# Substitutions in a minibinder against arsenate reductase

The target was a bacterial arsenate reductase.

Target sequence: MAVNQEEGQRMVSDITSLRPKGRQPRGVVTLYHNPDCSTSRRALALIEASGEVPVVIEYLKTPPSSSRLKSLAREMGIPVRGLLRKKETVYAEHDLDDPKWSDDDLLGFVVQYPRLLERPIVETPNGARICRPAELVLDLLTYMNP

Starting binder: DEILEYFKKEIEELREILKNPKNFEKAIKLYKKMQKEVEKELPDDEEKRRRSNRLLFQILVKEIIENSQ

Here is the predicted structure of the unmutated complex.
């Protein structure tokens, strides 16, 4: 019990306390990542270059919930349809451009077909963005590094 | 600043590499080498190490923005 909690706390706390301190933001950086996507790998490289250790979500293996995706779209200030990759075969197969599809319908398609999710998505305390090109992540990271 | 002078050649190389956006991975590799050198050269001075890494990141960001459009 005590060793287990202290061990877990020690691992997380030790890593966190070894990070540089000062005026840098201490918020969480989350990356919705596809390791097979070069843009996604570039975004990860830039996050790591900034000194941040991101929470990496491989959304093809661990798909976000529809409520989480809805929150991301709202945070980005884009319509839900903007989360979807129009290049995916399933997009055309289901005619997802058709305005008959509600936001909830589109989110259901993303949950069922996670490859529909545009990537990379980066979320920091300063906002969320689809980072295509990957360099757009720098806007979210520059405010974390004075 | 000591770090800017120490890495003067590498910073110039980074700038040249980033003139072609296709060389992104090469630029990151050079940048990581510079980070490792900071850790190696400043093992006992956490504050100076932190400031140096922050400056290197600011340089990387500046060069990416100026060259990548």
């Amino acid at each position: 019990m005590a060793v287990n909690q202290e061990e877990g706390q020690r691992m997380v706390s030790d890593i966190t306390s070894l990070r540089p301190k000062g005026r840098q933001p201490r918020g969480v950086v989350t990356l919705y990542h596809n390791p097979d996507c070069s843009t996604s790998r570039r975004a990860l490289a830039l996050i790591e270059a900034s000194g941040e250790v991101p929470v990496v979500i491989e959304y093809l293996k661990t798909p976000p919930s529809s409520s989480r995706l809805k929150s991301l779209a709202r945070e980005m200030g884009i319509p839900v349809r903007g989360l979807l990759r129009k290049k995916e075969t399933v997009y055309a197969e289901h005619d997802l451009d058709d305005p008959k599809w509600s936001d909830d319908d589109l989110l259901g398609f993303v949950v069922q077909y996670p490859r529909l999710l545009e990537r990379p998505i980066v979320e920091t305390p300063n906002g969320a963005r689809i980072c295509r090109p990957a360099e757009l992540v720098l806007d979210l990271l520059t405010y974390m590094n004075p | 600043d000591e770090i800017l002078e120490y890495f003067k050649k590498e910073i110039e190389e980074l700038r040249e590499i980033l003139k072609n956006p296709k060389n992104f991975e090469k630029a990151i590799k050079l940048y990581k080498k510079m980070q490792k050198e900071v850790e190696k050269e400043l093992p006992d001075d956490e504050e100076k190490r932190r400031r140096s890494n922050r400056l290197l990141f600011q340089i990387l960001v500046k060069e990416i923005i100026e060259n990548s459009q």

All structures and binding changes were computed predictions, not laboratory measurements.

## Valine at 50, leucine at 57

The first mutant had valine in place of Arg50 and leucine in place of Phe57, both in the binder's third helix. Arg50 had grazed target Pro20, Lys21 and Gly22, while Phe57 had rested against target Ala49 and Ser50.

This form was predicted to grip the target far less tightly, and the starting design remained the current lead. No reliable pose emerged. Leucine may have covered the small target residues less well than a broad ring, though either substitution could have been responsible.

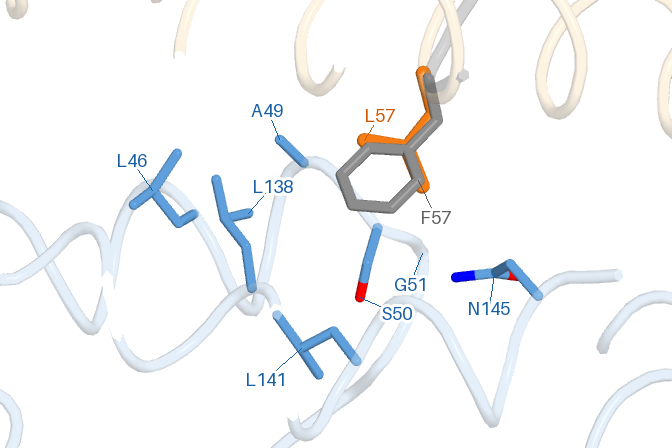
Leucine (orange) in place of binder Phe57 (gray), near target Ala49, Ser50 and Leu138 (blue). Each close-up shows one of several predicted models, with close polar atoms joined by dashes; only those that persist from model to model count as bonds in the text.

## Lysine at 50, glutamate at 60

Lysine in place of Arg50 came with glutamate in place of Leu60, a third-helix residue that had brushed target Ala49.

The takeaway was that predicted binding deteriorated sharply, with no dependable placement. Lysine preserved the positive charge, whereas glutamate put a carboxylate beside a nonpolar spot, a plausible cost.

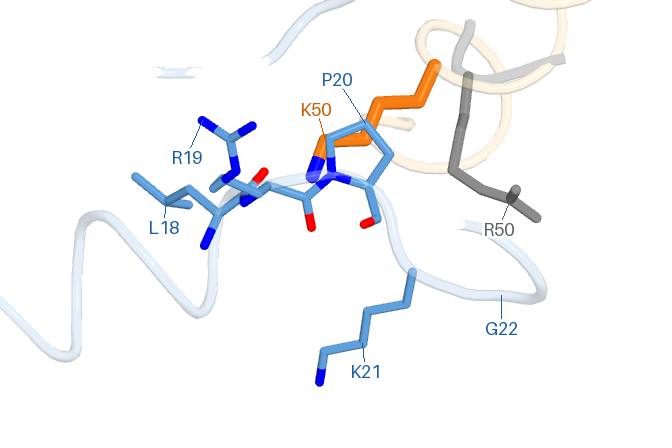
Lysine in place of binder Arg50, near target Pro20, Lys21 and Gly22.

## Arginine at 31, glycine at 50

This mutant had arginine in place of Tyr31 and glycine in place of Arg50. From the binder's second helix, Tyr31 had leaned on target Ala49 and hydrogen-bonded to its backbone.

With these introduced, binding was expected to weaken greatly, and the pose became uncertain. Arginine lacks an aromatic face and glycine tends to destabilize helices, so both were suspects.

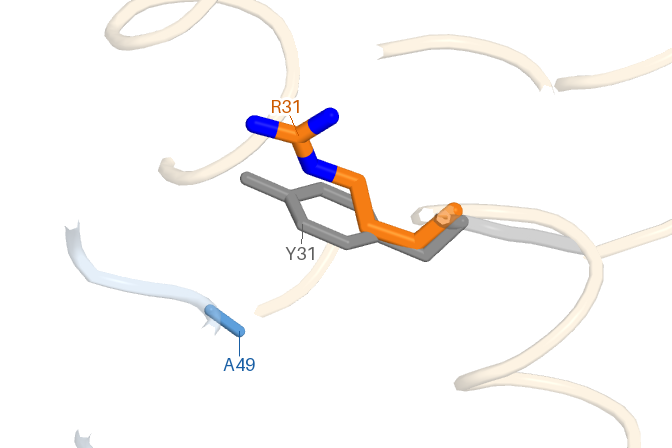
Arginine in place of binder Tyr31, beside target Ala49.

## Valine at 3, histidine at 31

Valine in place of Ile3, a first-helix residue with no lasting target contact, accompanied histidine in place of Tyr31, the partner of target Ala49.

Here the pair kept predicted binding about steady and was not carried forward. Val3 stayed off the target, and His31 retained both the packing and the hydrogen bond at Ala49, suggesting that another polar ring could do tyrosine's job. The pose shifted, adding a salt bridge from binder Lys32 to target Glu48 and packing between binder Arg54 and target Asn145.

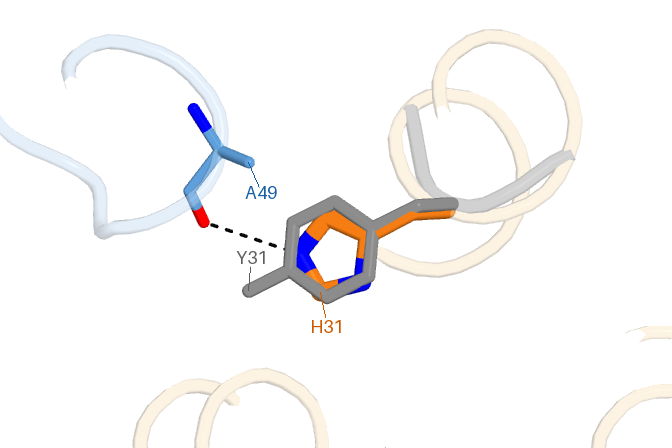
Histidine in place of binder Tyr31, beside target Ala49.

## Methionine at 50, leucine at 61

Methionine in place of Arg50 was joined by leucine in place of Val61, which had nestled against target Leu138 from the third helix.

Taken together, they appeared to disfavor binding strongly, and the prediction settled on no clear pose. The larger leucine may have crowded Leu138, or the loss of arginine may have mattered.

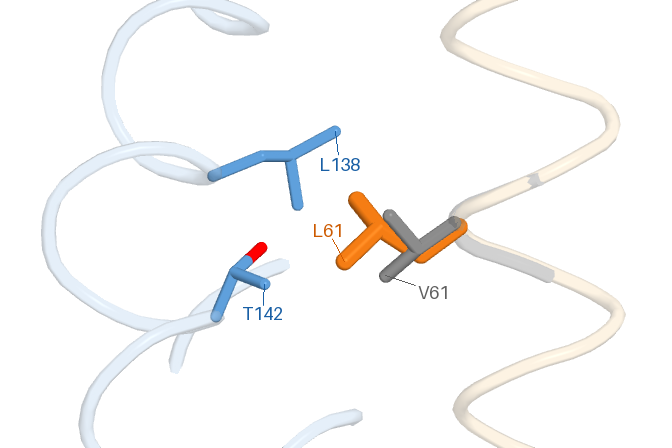
Leucine in place of binder Val61, near target Leu138 and Thr142.

## Lysine at 50, leucine at 57

Leucine in place of Phe57, the ring over target Ala49 and Ser50, returned alongside lysine in place of Arg50.

This form was modelled as gripping far less tightly, without a trustworthy pose. Keeping a positive charge at position 50 had not been enough, which suggested that the ring, arginine itself, or both were needed.

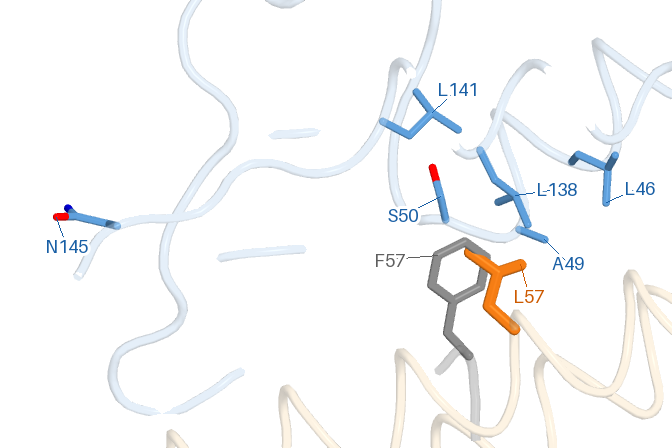
Leucine in place of binder Phe57, near target Leu46, Ala49, Ser50 and Leu138.

## Glutamate at 50, alanine at 61

Glutamate in place of Arg50 reversed a charge near target Lys21, and alanine in place of Val61 shortened the side chain facing target Leu138.

The upshot was a steep deterioration in computed binding, with no settled pose. Alanine probably left Leu138 poorly covered. Every mutant lacking Arg50 had fared badly, which its faint contacts did not explain, but each had also carried a second substitution.

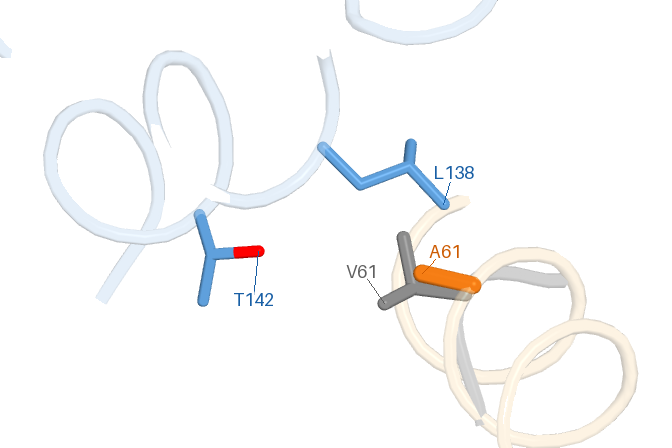
Alanine in place of binder Val61, near target Leu138 and Thr142.

## Tyrosine at 57, leucine at 64

This mutant had tyrosine in place of Phe57 and leucine in place of Ile64. Phe57 had covered target Ala49 and Ser50, and Ile64, further along the third helix, had lain against target Glu135 and Leu138.

Once these were introduced, binding was predicted to weaken, so the lead stood. In a shifted pose, Tyr57 kept the old contacts, reached target Leu138 and Tyr143, and hydrogen-bonded to the backbone of target Leu46. Leu64 only skimmed Leu46 and Glu135. Looser packing at position 64, or the cost of burying a hydroxyl, may have outweighed the added contacts.

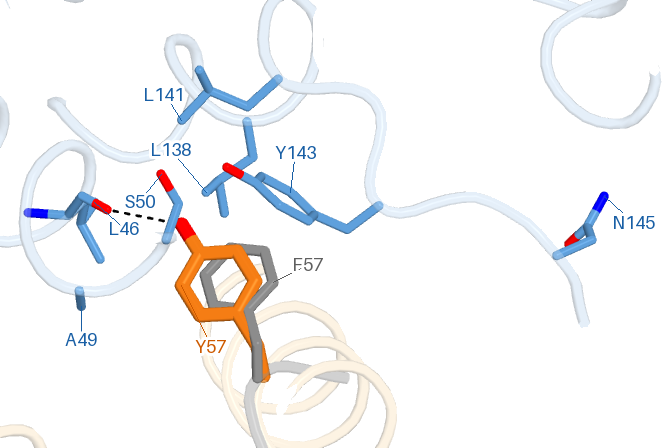
Tyrosine in place of binder Phe57, among target Leu46, Ala49, Ser50, Leu138 and Tyr143.

## Methionine at 35, valine at 60

Methionine in place of Gln35, in the second helix, was paired with valine in place of Leu60. Both original residues had lightly touched target Ala49.

Here the substitutions lowered predicted binding markedly, leaving the pose unresolved. Such slight contacts did not account for it, although valine is a poorer helix former than leucine and might have disturbed the fold.

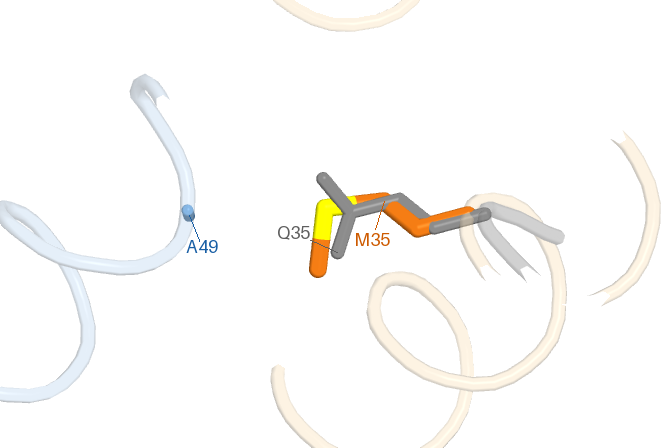
Methionine in place of binder Gln35, beside target Ala49.

## Isoleucine at 24, aspartate at 46

The binder received isoleucine in place of Phe24 and aspartate in place of Glu46. Phe24, in the second helix, had pressed on target Arg42 and Leu46; Glu46, in the third, had made no consistent contact.

As a pair, they appeared highly unfavorable to predicted binding, and no credible pose resulted. Isoleucine may have been too short to span both target residues, while aspartate could have weakened its helix.

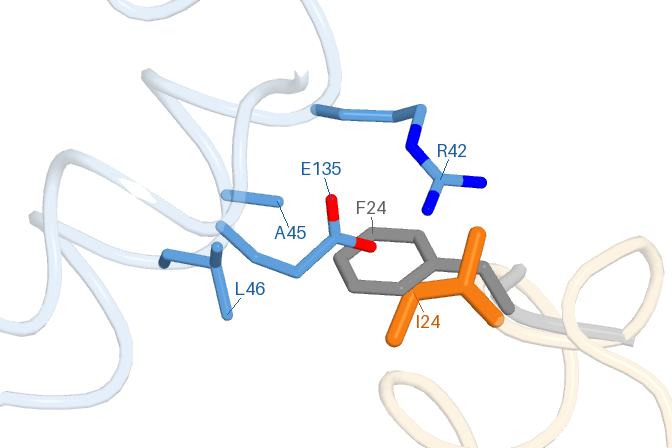
Isoleucine in place of binder Phe24, near target Arg42, Ala45 and Leu46.

## Methionine at 28, alanine at 68

Methionine in place of Ile28 came with alanine in place of Ser68. Ile28 had sat against target Ala45 from the second helix, and Ser68, in the binder's tail, had grazed target Glu135.

This form was predicted to grip more tightly and became the current lead. Met28 only brushed Ala45 and Ala68 made no lasting contact, so their own contacts did not explain the gain. The accompanying shift in pose might have: binder Phe57 now also reached target Leu138 and Leu141, Phe24 met target Ala45, and Gln35 hydrogen-bonded to the backbone of target Ala49.

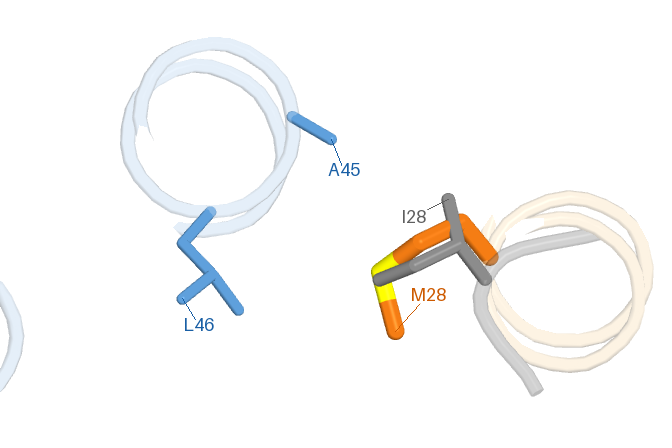
Methionine in place of binder Ile28, near target Ala45 and Leu46.

## Glutamate at 54, aspartate at 60

The new lead's third helix received glutamate in place of Arg54 and aspartate in place of Leu60. The originals had just reached target Asn145 and Ala49, respectively.

The takeaway was much poorer predicted binding, with no reliable placement. Like glutamate before it, aspartate at position 60 may have brought charge into nonpolar surroundings, though the reversal at 54 could also have contributed.

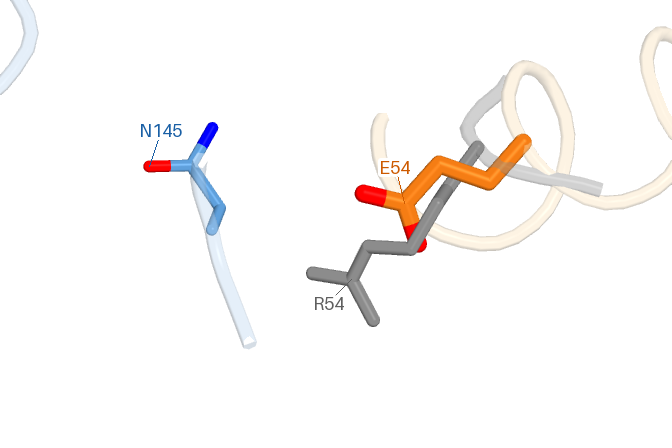
Glutamate in place of binder Arg54, beside target Asn145.

## Phenylalanine at 60, valine at 64

Phenylalanine in place of Leu60, which had skimmed target Ala49, accompanied valine in place of Ile64, which in this lead had rested on target Glu135.

With both introduced, binding was expected to weaken severely, and no firm pose emerged. The bulky ring may not have fitted at position 60, but its effect could not be separated from valine's here.

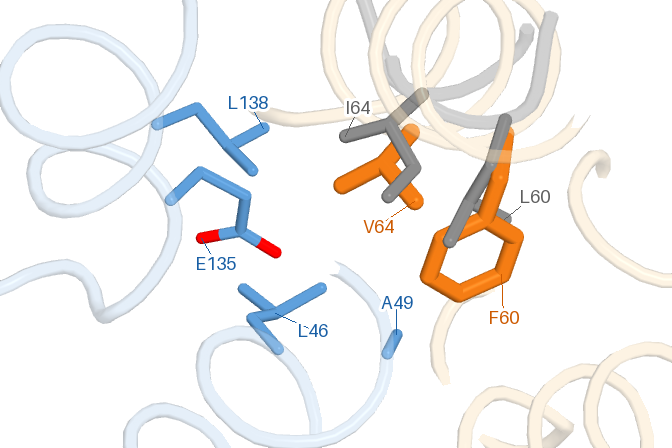
Phenylalanine and valine in place of binder Leu60 and Ile64, near target Leu46, Ala49, Glu135 and Leu138.

## Glutamate at 32, threonine at 64

This mutant had glutamate in place of Lys32, a second-helix residue in faint contact with target Glu48, and threonine in place of Ile64, the neighbor of target Glu135.

Here computed binding fell steeply, and the pose was indeterminate. Glu32 might have repelled Glu48, while threonine made a hydrophobic contact partly polar.

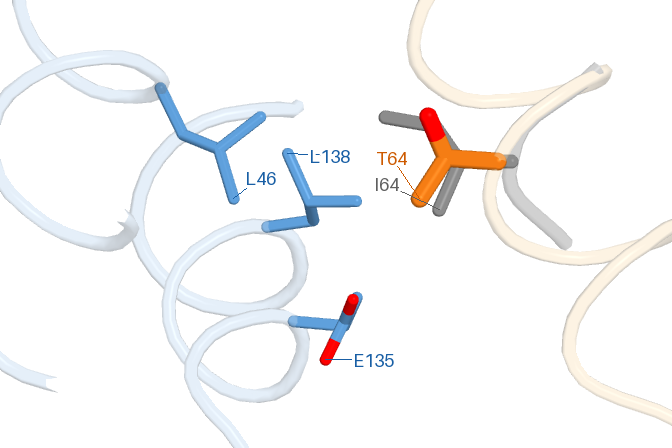
Threonine in place of binder Ile64, near target Leu46, Glu135 and Leu138.

## Tyrosine at 24 and 57

The binder took tyrosine in place of both Phe24 and Phe57. The former had contacted target Arg42, Ala45 and Leu46, the latter target Ala49, Ser50, Leu138 and Leu141.

Taken together, the two appeared to disfavor predicted binding heavily, yielding no convincing pose. Both sites were largely nonpolar, so the hydroxyls may have been costly to bury.

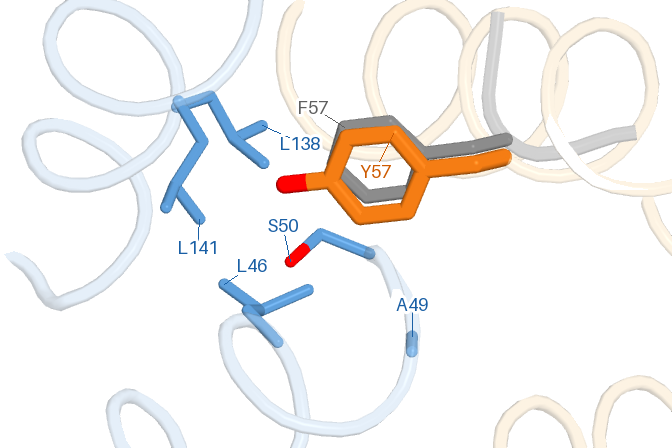
Tyrosine in place of binder Phe57, near target Ala49, Ser50, Leu138 and Leu141.

## Lysine at 35, serine at 57

Lysine in place of Gln35 altered a hydrogen-bond partner of target Ala49's backbone. Serine in place of Phe57 removed the ring lying between that residue and target Leu138 and Leu141.

This form was predicted to hold the target far less tightly, with no stable placement. Serine probably left a hydrophobic gap, and lysine may not have reproduced the amide's hydrogen bond.

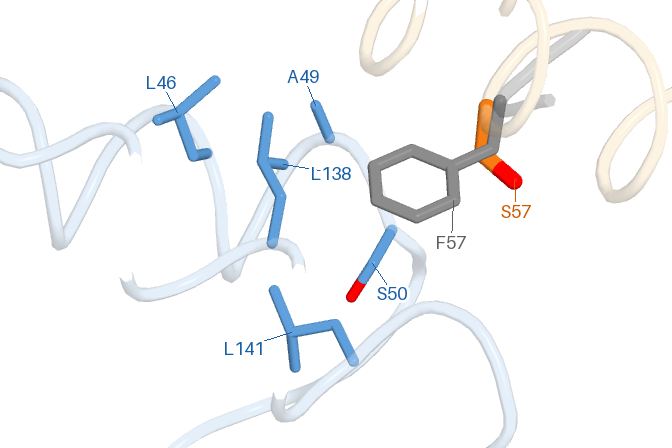
Serine in place of binder Phe57, near target Ala49, Ser50, Leu138 and Leu141.

## Valine at 64, arginine at 65

Valine in place of Ile64 was combined with arginine in place of Ile65, late in the third helix. Ile64 had lain against target Glu135, while Ile65 had made no persistent contact.

The takeaway was that predicted binding improved greatly, and this mutant became the current lead. Val64 touched both Glu135 and Leu138 of the target. Arg65 lay along Leu138 and formed a salt bridge with target Asp139. The pose shifted, costing binder Phe24 its contact with target Ala45 and Tyr31 its hydrogen bond.

Arginine plausibly suited this edge by offering hydrocarbon to the leucine and charge to the aspartate, though neither substitution was tested alone. Valine's presence here also pointed to Phe60 as the likelier problem in its earlier pairing.

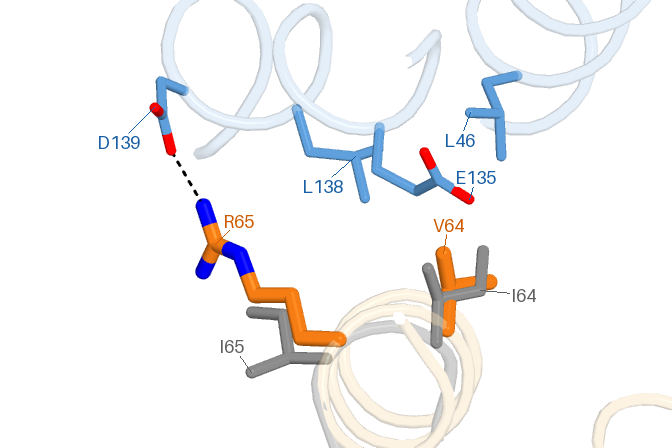
Valine and arginine in place of binder Ile64 and Ile65, near target Glu135, Leu138 and Asp139.

## What the predictions favored

The best design carried Met28, Val64, Arg65 and Ala68. It was predicted to bind far better than the start, with a confidently modelled interface.

Final binder: DEILEYFKKEIEELREILKNPKNFEKAMKLYKKMQKEVEKELPDDEEKRRRSNRLLFQILVKEVRENAQ

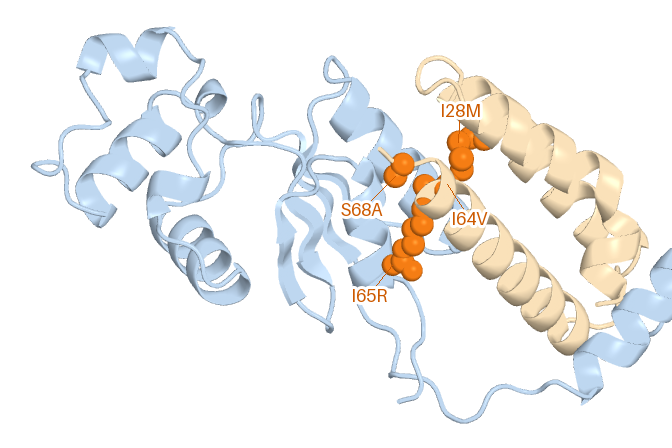
The final complex, with the target pale blue, the binder pale orange and side chains differing from the start as orange spheres.

The predictions favored hydrophobic coverage of two helical stretches of the target. Along the first, binder Phe24 covered target Arg42 and Leu46, Met28 met Ala45 and Leu46, and Tyr31 rested on Ala49, where histidine also seemed tolerated. Hydrogen bonds ran from the backbone of binder Pro21 to target Arg42, and from binder Gln35 to the backbone of target Ala49.

Binder Phe57 bridged to the second stretch, linking target Ala49 and Ser50 with Leu138 and Leu141. There the predictions favored compact nonpolar side chains, valines at binder positions 61 and 64, against target Leu138, with binder Arg65 reaching target Asp139.

They argued against replacing either of these phenylalanines, resizing Val61, putting threonine or leucine at 64, placing an acid at 32, or disturbing Arg50 and Leu60. Because every mutant carried two substitutions, these cautions remained inferences, firmest where several different replacements had fared poorly.